# Mutations in a minibinder against 2-dehydropantoate 2-reductase

The target was bacterial 2-dehydropantoate 2-reductase.

Target sequence: MKITVLGCGALGQLWLTALCKHGHEVQGWLRVPQPYCSVNLIDEDGSIFNESLTANDPDFLAQSDLLLVTLKAWQVSDAVKALAAQLPPTSPILLLHNGMGTLDELKSIAQPLLMGITTHAARRDGNIIVHVASGVTHIGPAPRTGWRLQLSG

Starting binder sequence: DNEVISGLRFRYQEGNDFLELEVYKLERGFFLVWRENGRVTELYTEDREEMKQFLAAFVERAHEKGILEVEFSFQ

Folding the sequences together gives this model.
């Protein structure tokens, strides 16, 4: 799968590492555009992942099957709207943040929205992210325009 | 042969209510498995847009059922 990860903080690097290790094509997307996203992570088994991944490539975004959003809730709406214009309308957007009213702000985008709660734990130790616990990521459906059509059935 | 390169899984289970999608990227094309309360629907396609439409339909089905969250994992 081709996957753009919006946000390259602790959670973003955890997901970039996991997706890359499972054979997905990935890029990061930073708020301040950069050609590369530096991922420095110590995994749960003690293995080291140090990579300079592609970042902020609009052609990769236009071909992405999935957009993973690892931003804090107050950063989500504007950042997602900016990318949604270039993301294929059939490509889902997965919001991995601590619950907020972001769904109301994103009613107008075309893409399917999923919300997720993750129990994966990571901490930052200087420039290195340490994956401290494996968890379960829970993803829920988001209200959309198509949802209102279903209420008539 | 046409080997699996990568996979994603979306799973919901609450008692006997079960909804799951597996999405596999193969060396050539995609293979998707939709499981819902004992029903299994499979799709093989080389068309990336058809794969994404099937995934989008799964999301819409989750919305129809009022599912608040699903488990997301790697294969």
């Amino acid at each position: 799968m081709k996957i753009t990860v919006l946000g390259c903080g602790a959670l973003g690097q955890l997901w970039l590492t996991a997706l890359c290790k499972h054979g997905h094509e990935v890029q990061g997307w930073l708020r301040v555009p950069q050609p590369y996203c530096s991922v420095n992570l110590i995994d749960e088994d003690g293995s080291i992942f140090n990579e300079s991944l592609t970042a902020n490539d609009p052609d990769f975004l236009a071909q992405s099957d999935l957009l993973l959003v690892t931003l804090k809730a107050w950063q989500v709406s504007d950042a997602v709207k900016a990318l949604a214009a270039q993301l294929p309308p059939t490509s889902p957007i997965l919001l991995l943040h601590n619950g907020m009213g972001t769904l109301d702000e994103l009613k107008s985008i075309a893409q399917p929205l999923l919300m997720g709660i993750t129990t994966h734990a990571a901490r930052r130790d200087g420039n290195i992210i340490v994956h401290v616990a494996s968890g379960v990521t829970h993803i829920g459906p988001a209200p959309r325009t198509g949802w209102r059509l279903q209420l008539s059935g | 042969d046409n080997e699996v390169i990568s996979g994603l899984r979306f799973r919901y289970q609450e008692g006997n209510d079960f909804l799951e999608l597996e999405v596999y990227k193969l060396e050539r094309g995609f293979f998707l498995v939709w499981r819902e309360n004992g029903r299994v629907t499979e799709l093989y396609t080389e068309d990336r847009e058809e794969m994404k439409q099937f995934l989008a339909a799964f999301v819409e089905r989750a919305h129809e059922k009022g599912i608040l969250e699903v488990e997301f994992s790697f294969q």

All structures and binding outcomes described here were predicted by computation rather than measured.

Step 1. Phe30Val left the binder's predicted hold on the target looser than that of the starting design, which remained the running best. Phe30, on the binder's third strand, had only grazed target Met1, and the variant could not be placed on the target with confidence. So slight a contact hardly explained the loss, although the large ring may have supported the binder's own packing.

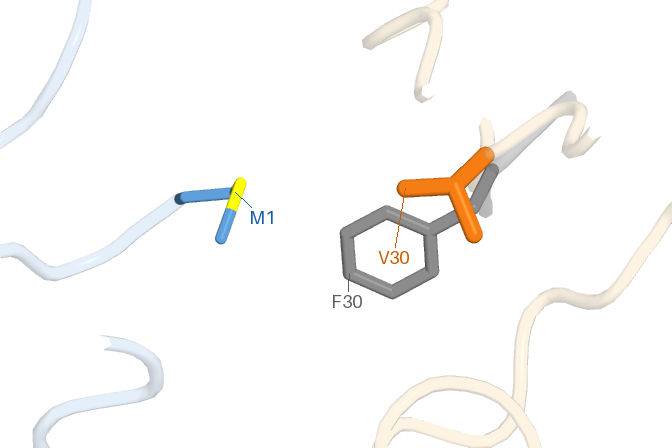
Phe30Val beside target Met1, with the old side chain in gray, the new one in orange and the target residue in blue. Dashes in these pictures mark polar contacts in a single prediction; the text goes by what most predictions agree on, which may be fewer bonds.

Step 2. Once His63Leu was made, the predicted interaction was about as strong as in the running best, and histidine was retained. In the binder's helix, His63 had formed hydrogen bonds to the backbone of target Leu113 and Ala142 and rested against Pro141 and Trp147. A leucine side chain cannot form such bonds, but without a reliable model of the variant complex, the tolerance went unexplained.

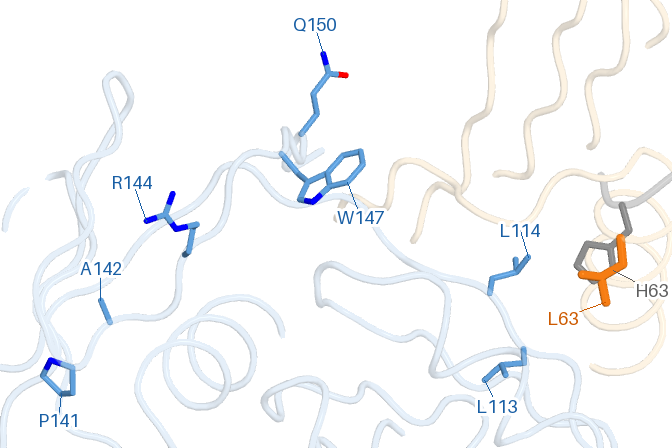
His63Leu among target residues including Leu113, Pro141, Ala142 and Trp147.

Step 3. The computed affinity conferred by Lys25Asn roughly equaled that of the running best, and the mutation was set aside. Lys25, on the binder's second strand, had made only marginal contact with target Met1. The variant's placement was uncertain, but the result suggested that the long, positive side chain contributed little.

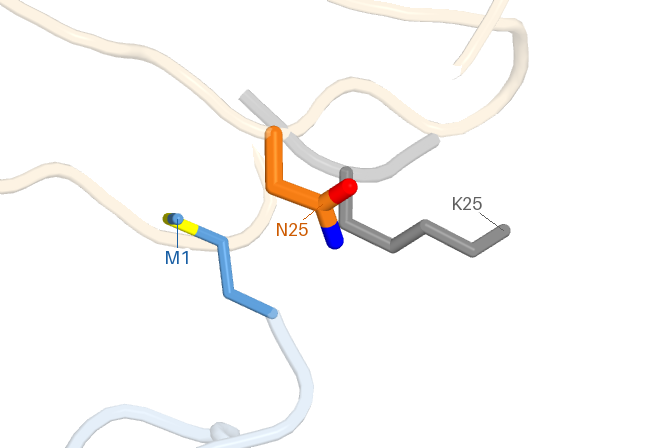
Lys25Asn shown with target Met1.

Step 4. As a result of Val70Ala, predicted affinity was lost, so valine stayed. Val70, on the binder's fifth strand, had lightly brushed target Thr137, His138 and Ile139, and no dependable arrangement emerged for the variant. Alanine offers less nonpolar surface and favors strands less than valine does, and either difference might have mattered.

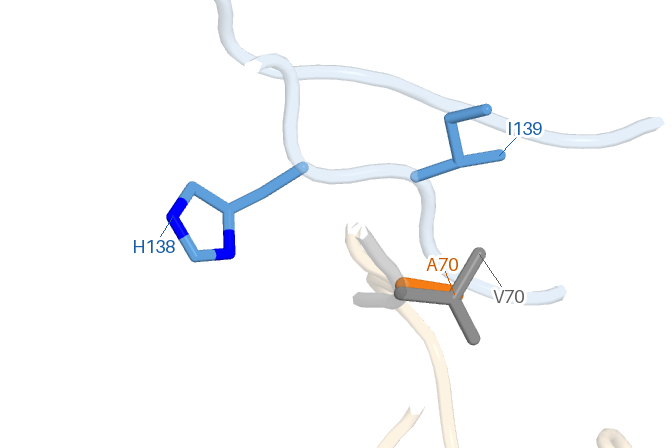
Val70Ala near target His138 and Ile139, with the variant laid onto the earlier design's pose.

Step 5. Per the model, Lys52Arg greatly enhanced recognition of the target, and the variant became the running best. Lys52, in the binder's helix, had lain against target Asp65, Thr90 and Ser91, with a hydrogen bond to Ser91. Arginine instead formed a salt bridge with target Asp65, donated a hydrogen bond to the backbone of Gln63 and contacted Pro88. Its broad guanidinium group probably suited this site because it could engage a carboxylate and a backbone carbonyl together. The binder also shifted, bringing its Leu8, Phe30 and Val59 against target Ile3, Met1 and Pro92, respectively.

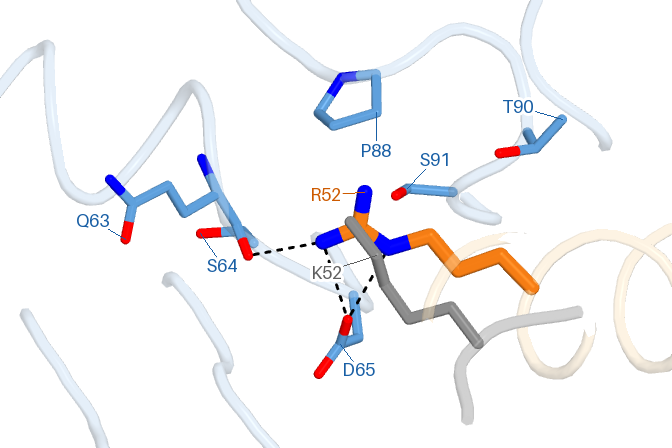
Lys52Arg with target Gln63, Ser64, Asp65, Pro88, Thr90 and Ser91.

Step 6. Glu69Ala left the modelled hold on the target much as it was and was not carried forward. In the running best, this fifth-strand binder residue lay against target Met115 and Ile117, and alanine kept both contacts. These nonpolar neighbors apparently had little use for the carboxylate.

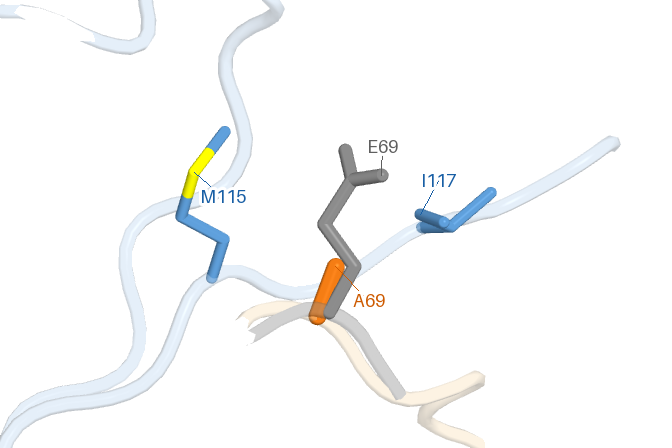
Glu69Ala beside target Met115 and Ile117.

Step 7. Once Phe74Leu was made, the predicted interaction was strengthened, and the mutation joined Lys52Arg in the running best. Near the end of the binder's fifth strand, both side chains contacted Trp15, Ala18, Leu19 and His22 on a target helix, although the binder's position changed. The partners alone did not explain the gain, but the smaller, branched leucine may have fitted the helix surface better than a flat ring.

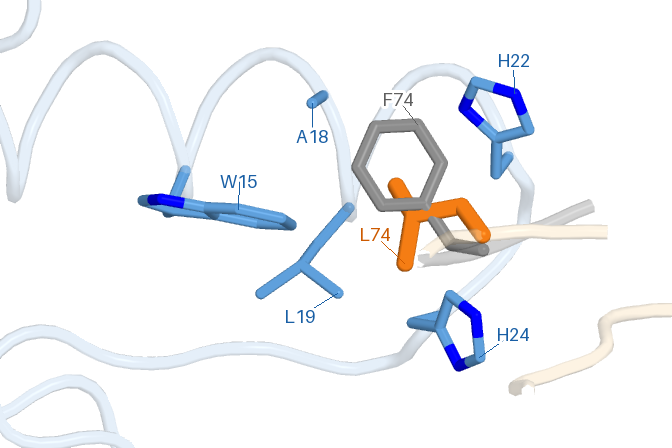
Phe74Leu with target Trp15, Ala18, Leu19, His22 and His24, the old binder overlaid on the new pose.

Step 8. The predicted affinity conferred by Leu68Arg approximately matched that of the running best, which kept leucine. The binder moved, yet either residue in this binder loop leaned on target Leu103 and shared a backbone hydrogen bond with target Met115. The aliphatic stem of arginine probably stood in for leucine, with no evident benefit from the charge.

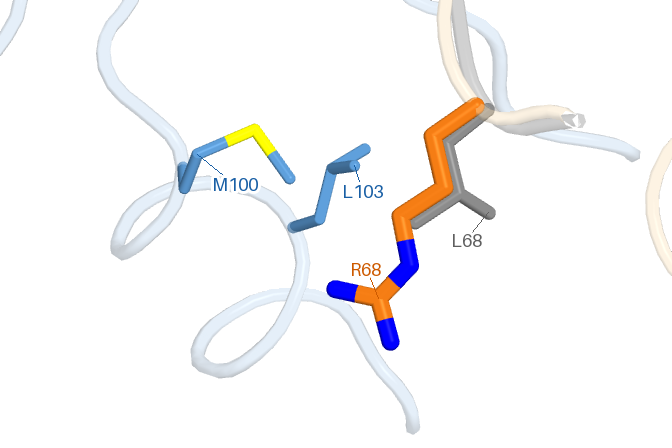
Leu68Arg near target Met100 and Leu103, with the old binder laid onto the new pose.

Step 9. As a result of Phe30Met, much of the predicted affinity was lost, and the mutation was rejected. Binder Phe30 had by now settled against target Met1, whereas methionine found no lasting partner. The binder shifted and its Arg48 reached target Lys2, but its first strand lost the hydrogen bonds from Ser6 to target Met1 and from Gly7 to target His24, along with the contact between Leu8 and target Ile3. Together with Phe30Val, this suggested that the ring braced the region in a way that neither smaller nonpolar residue could.

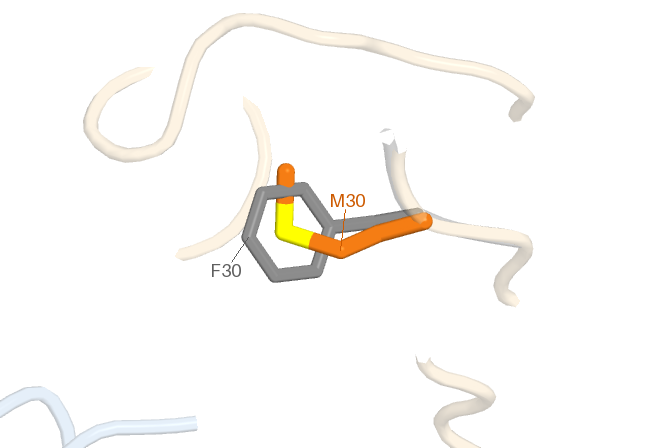
Phe30Met, with the old binder superimposed on the new pose.

Step 10. Per the model, Leu68Tyr enhanced recognition of the target, and it was added to the running best. Tyrosine preserved the binder loop's contact with target Leu103 and its backbone hydrogen bond to target Met115, while a shift drew binder Val59 away from target Pro92. No new contact accounted for the gain, though an aromatic ring may have covered the nonpolar surface better than leucine or arginine.

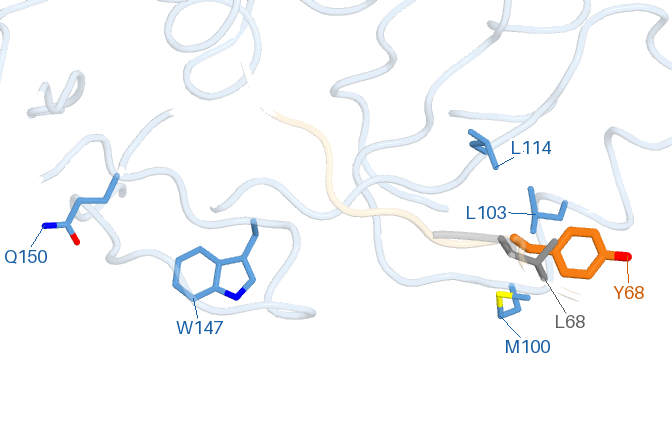
Leu68Tyr with target Met100, Leu103, Leu114, Trp147 and Gln150.

Step 11. Tyr68Trp left the predicted hold about the same as in the running best, so tyrosine remained. Tryptophan engaged target Leu103 and Met115 as tyrosine had, and binder Phe72 gained a contact with target Leu68. The similar performance of the two rings suggested that aromatic surface mattered more in this loop than the tyrosine hydroxyl.

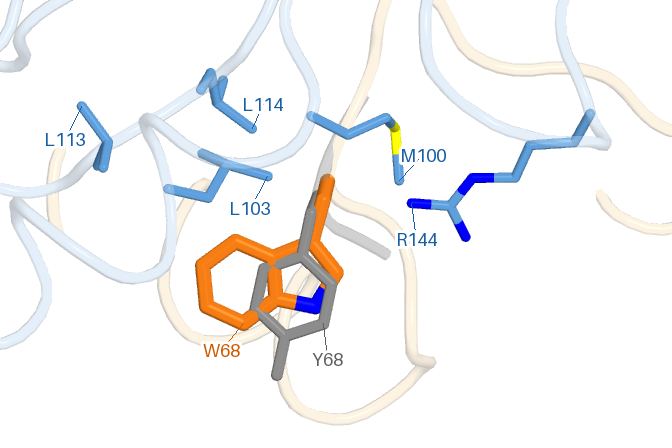
Tyr68Trp with target Met100, Leu103, Leu113, Leu114 and Arg144.

Step 12. Once Met51Val was made, the computed interaction was severely undermined, and methionine was kept. Met51 had extended from the binder's helix to target Met1 and Asp65, whereas valine scarcely reached Met1. New contacts from binder Arg48, Arg52 and Phe72 to target Lys2, Thr90 and Leu68, respectively, did not compensate. Valine was probably too short to fill the space, and its β-branching is also unfavorable in a helix.

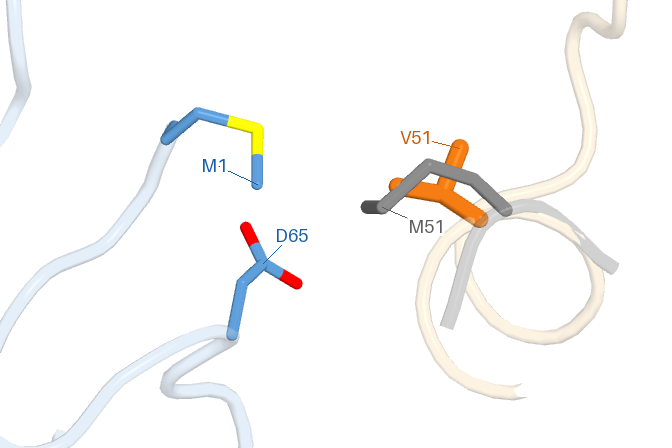
Met51Val beside target Met1 and Asp65.

Step 13. The expected affinity conferred by Arg9His was level with that of the running best, which stayed unchanged. Neither residue at this position on the binder's first strand made persistent contact with the target, which probably explained the tolerance. The neighboring binder Leu8 lost its contact with target Ile3 at no apparent cost.

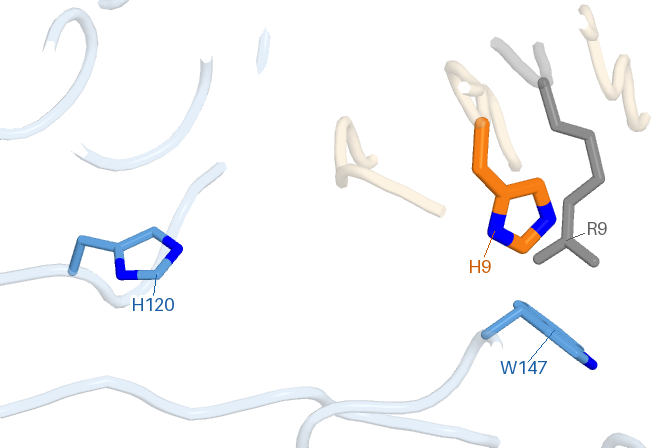
Arg9His shown with target His120 and Trp147.

Step 14. When Glu69Ala was tried again, now alongside binder Tyr68 and Leu74, predicted affinity was neither clearly gained nor lost, and glutamate stayed. Alanine kept the contact with target Ile117 but gave up Met115, while the binder shifted and its Phe72 met target Leu68. As in step 6, the glutamate side chain appeared dispensable.

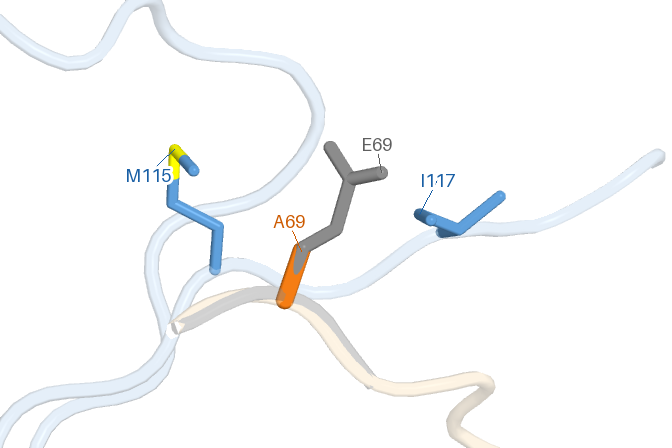
Glu69Ala near target Met115 and Ile117, with the old binder overlaid on the new pose.

Step 15. Per the model, Glu71Ile left recognition of the target essentially intact, and it was not adopted. Glu71, on the binder's fifth strand, had rested on target Thr119 and His120 and formed a hydrogen bond to the latter. Isoleucine merely skimmed target Ile117 and Gln150, and the backbone hydrogen bond between binder Phe72 and target Ile117 disappeared. The contacts did not reveal why these losses were tolerated.

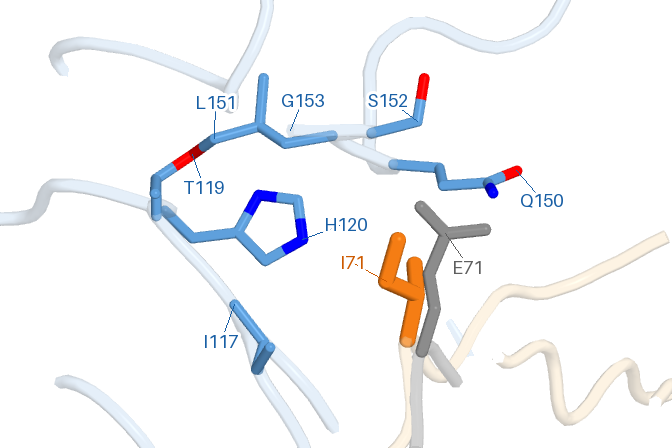
Glu71Ile among target residues including Ile117, Thr119, His120 and Gln150.

Step 16. Val70Asp left the predicted hold far looser than that of the running best and was discarded. Binder Val70 had by this stage lain against target Leu114, its backbone hydrogen-bonded to Met115 and Ile117 of the same target strand. Aspartate made no stable contact. In the rearranged complex, binder Gly7 bonded to the backbone of target Ser152, and binder Phe10 met target Ile139 and Leu149. However, binder Ser6 lost its hydrogen bond to target His24, and binder Leu8 and Phe30 parted from target Ile3 and Met1. A charged residue with low strand propensity probably disrupted the pairing, consistent with the earlier preference for valine over alanine.

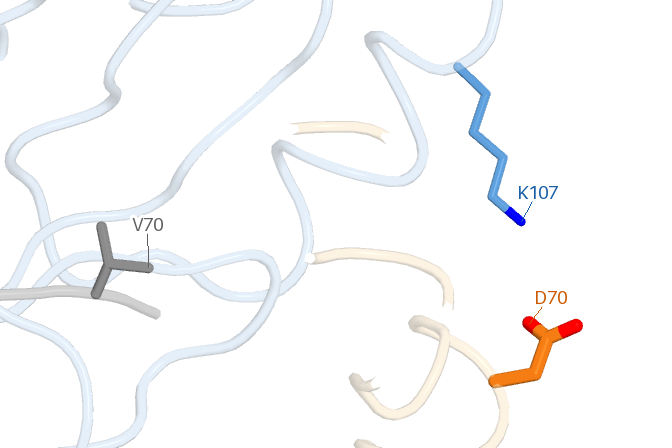
Val70Asp with target Lys107, the old binder laid onto the new pose.

Step 17. Once Phe10Tyr was made, the predicted interaction was preserved at about the level of the running best, and phenylalanine was retained. On the binder's first strand, Phe10 had only glancing contact with target Leu94 and Leu114, as tyrosine did with target Leu66, Pro92 and Leu114. Binder Glu49 and Arg52 also came to rest against target Thr90. The loosely engaged ring presumably had room for a hydroxyl.

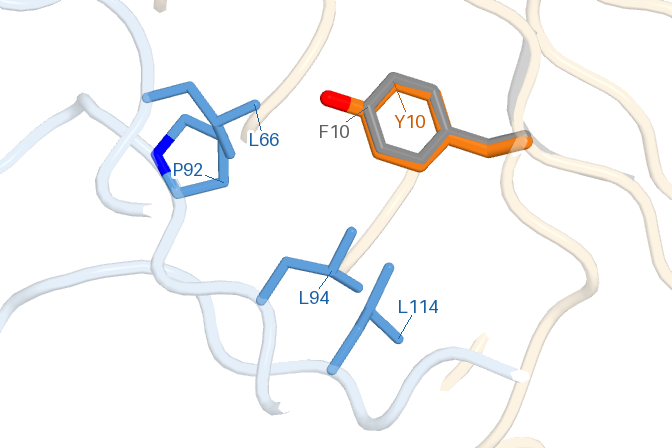
Phe10Tyr with target Leu66, Pro92, Leu94 and Leu114.

The best design overall carried Lys52Arg, Leu68Tyr and Phe74Leu. It was predicted to bind far better than the starting design, and its interface was modelled with confidence.

Final binder sequence: DNEVISGLRFRYQEGNDFLELEVYKLERGFFLVWRENGRVTELYTEDREEMRQFLAAFVERAHEKGIYEVEFSLQ

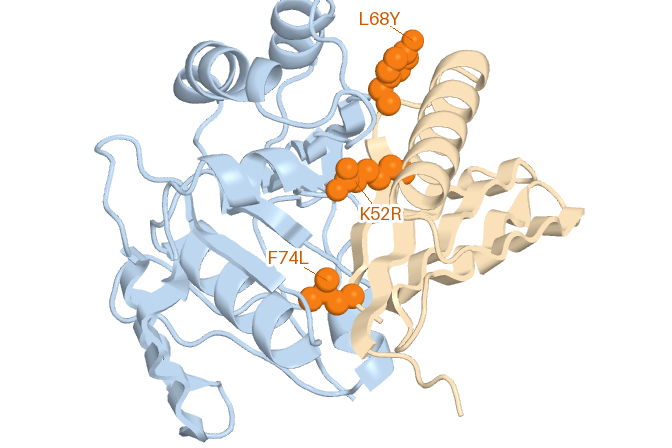
The final complex, with the target in pale blue, the binder in pale orange and the side chains that differ from the start as orange spheres.

Around target Met1 and Asp65, the predictions favored a binder with arginine at position 52 for a salt bridge and a backbone hydrogen bond, a long nonpolar methionine at 51 and a phenylalanine ring at 30. Along target Leu114 to Ile117, they favored backbone pairing with the binder's fifth strand, with a nonpolar, strand-forming valine at 70. On either side of that pairing, they preferred tyrosine or tryptophan at binder position 68, against target Leu103, and leucine over phenylalanine at 74, against the target helix bearing Trp15.

Binder positions 9, 10, 25, 63, 69 and 71 tolerated the substitutions tried, with no predicted gain. The changes to avoid, according to the predictions, were replacing the ring at 30 with valine or methionine, shortening 51 to valine, and placing alanine or, especially, a negatively charged aspartate at 70.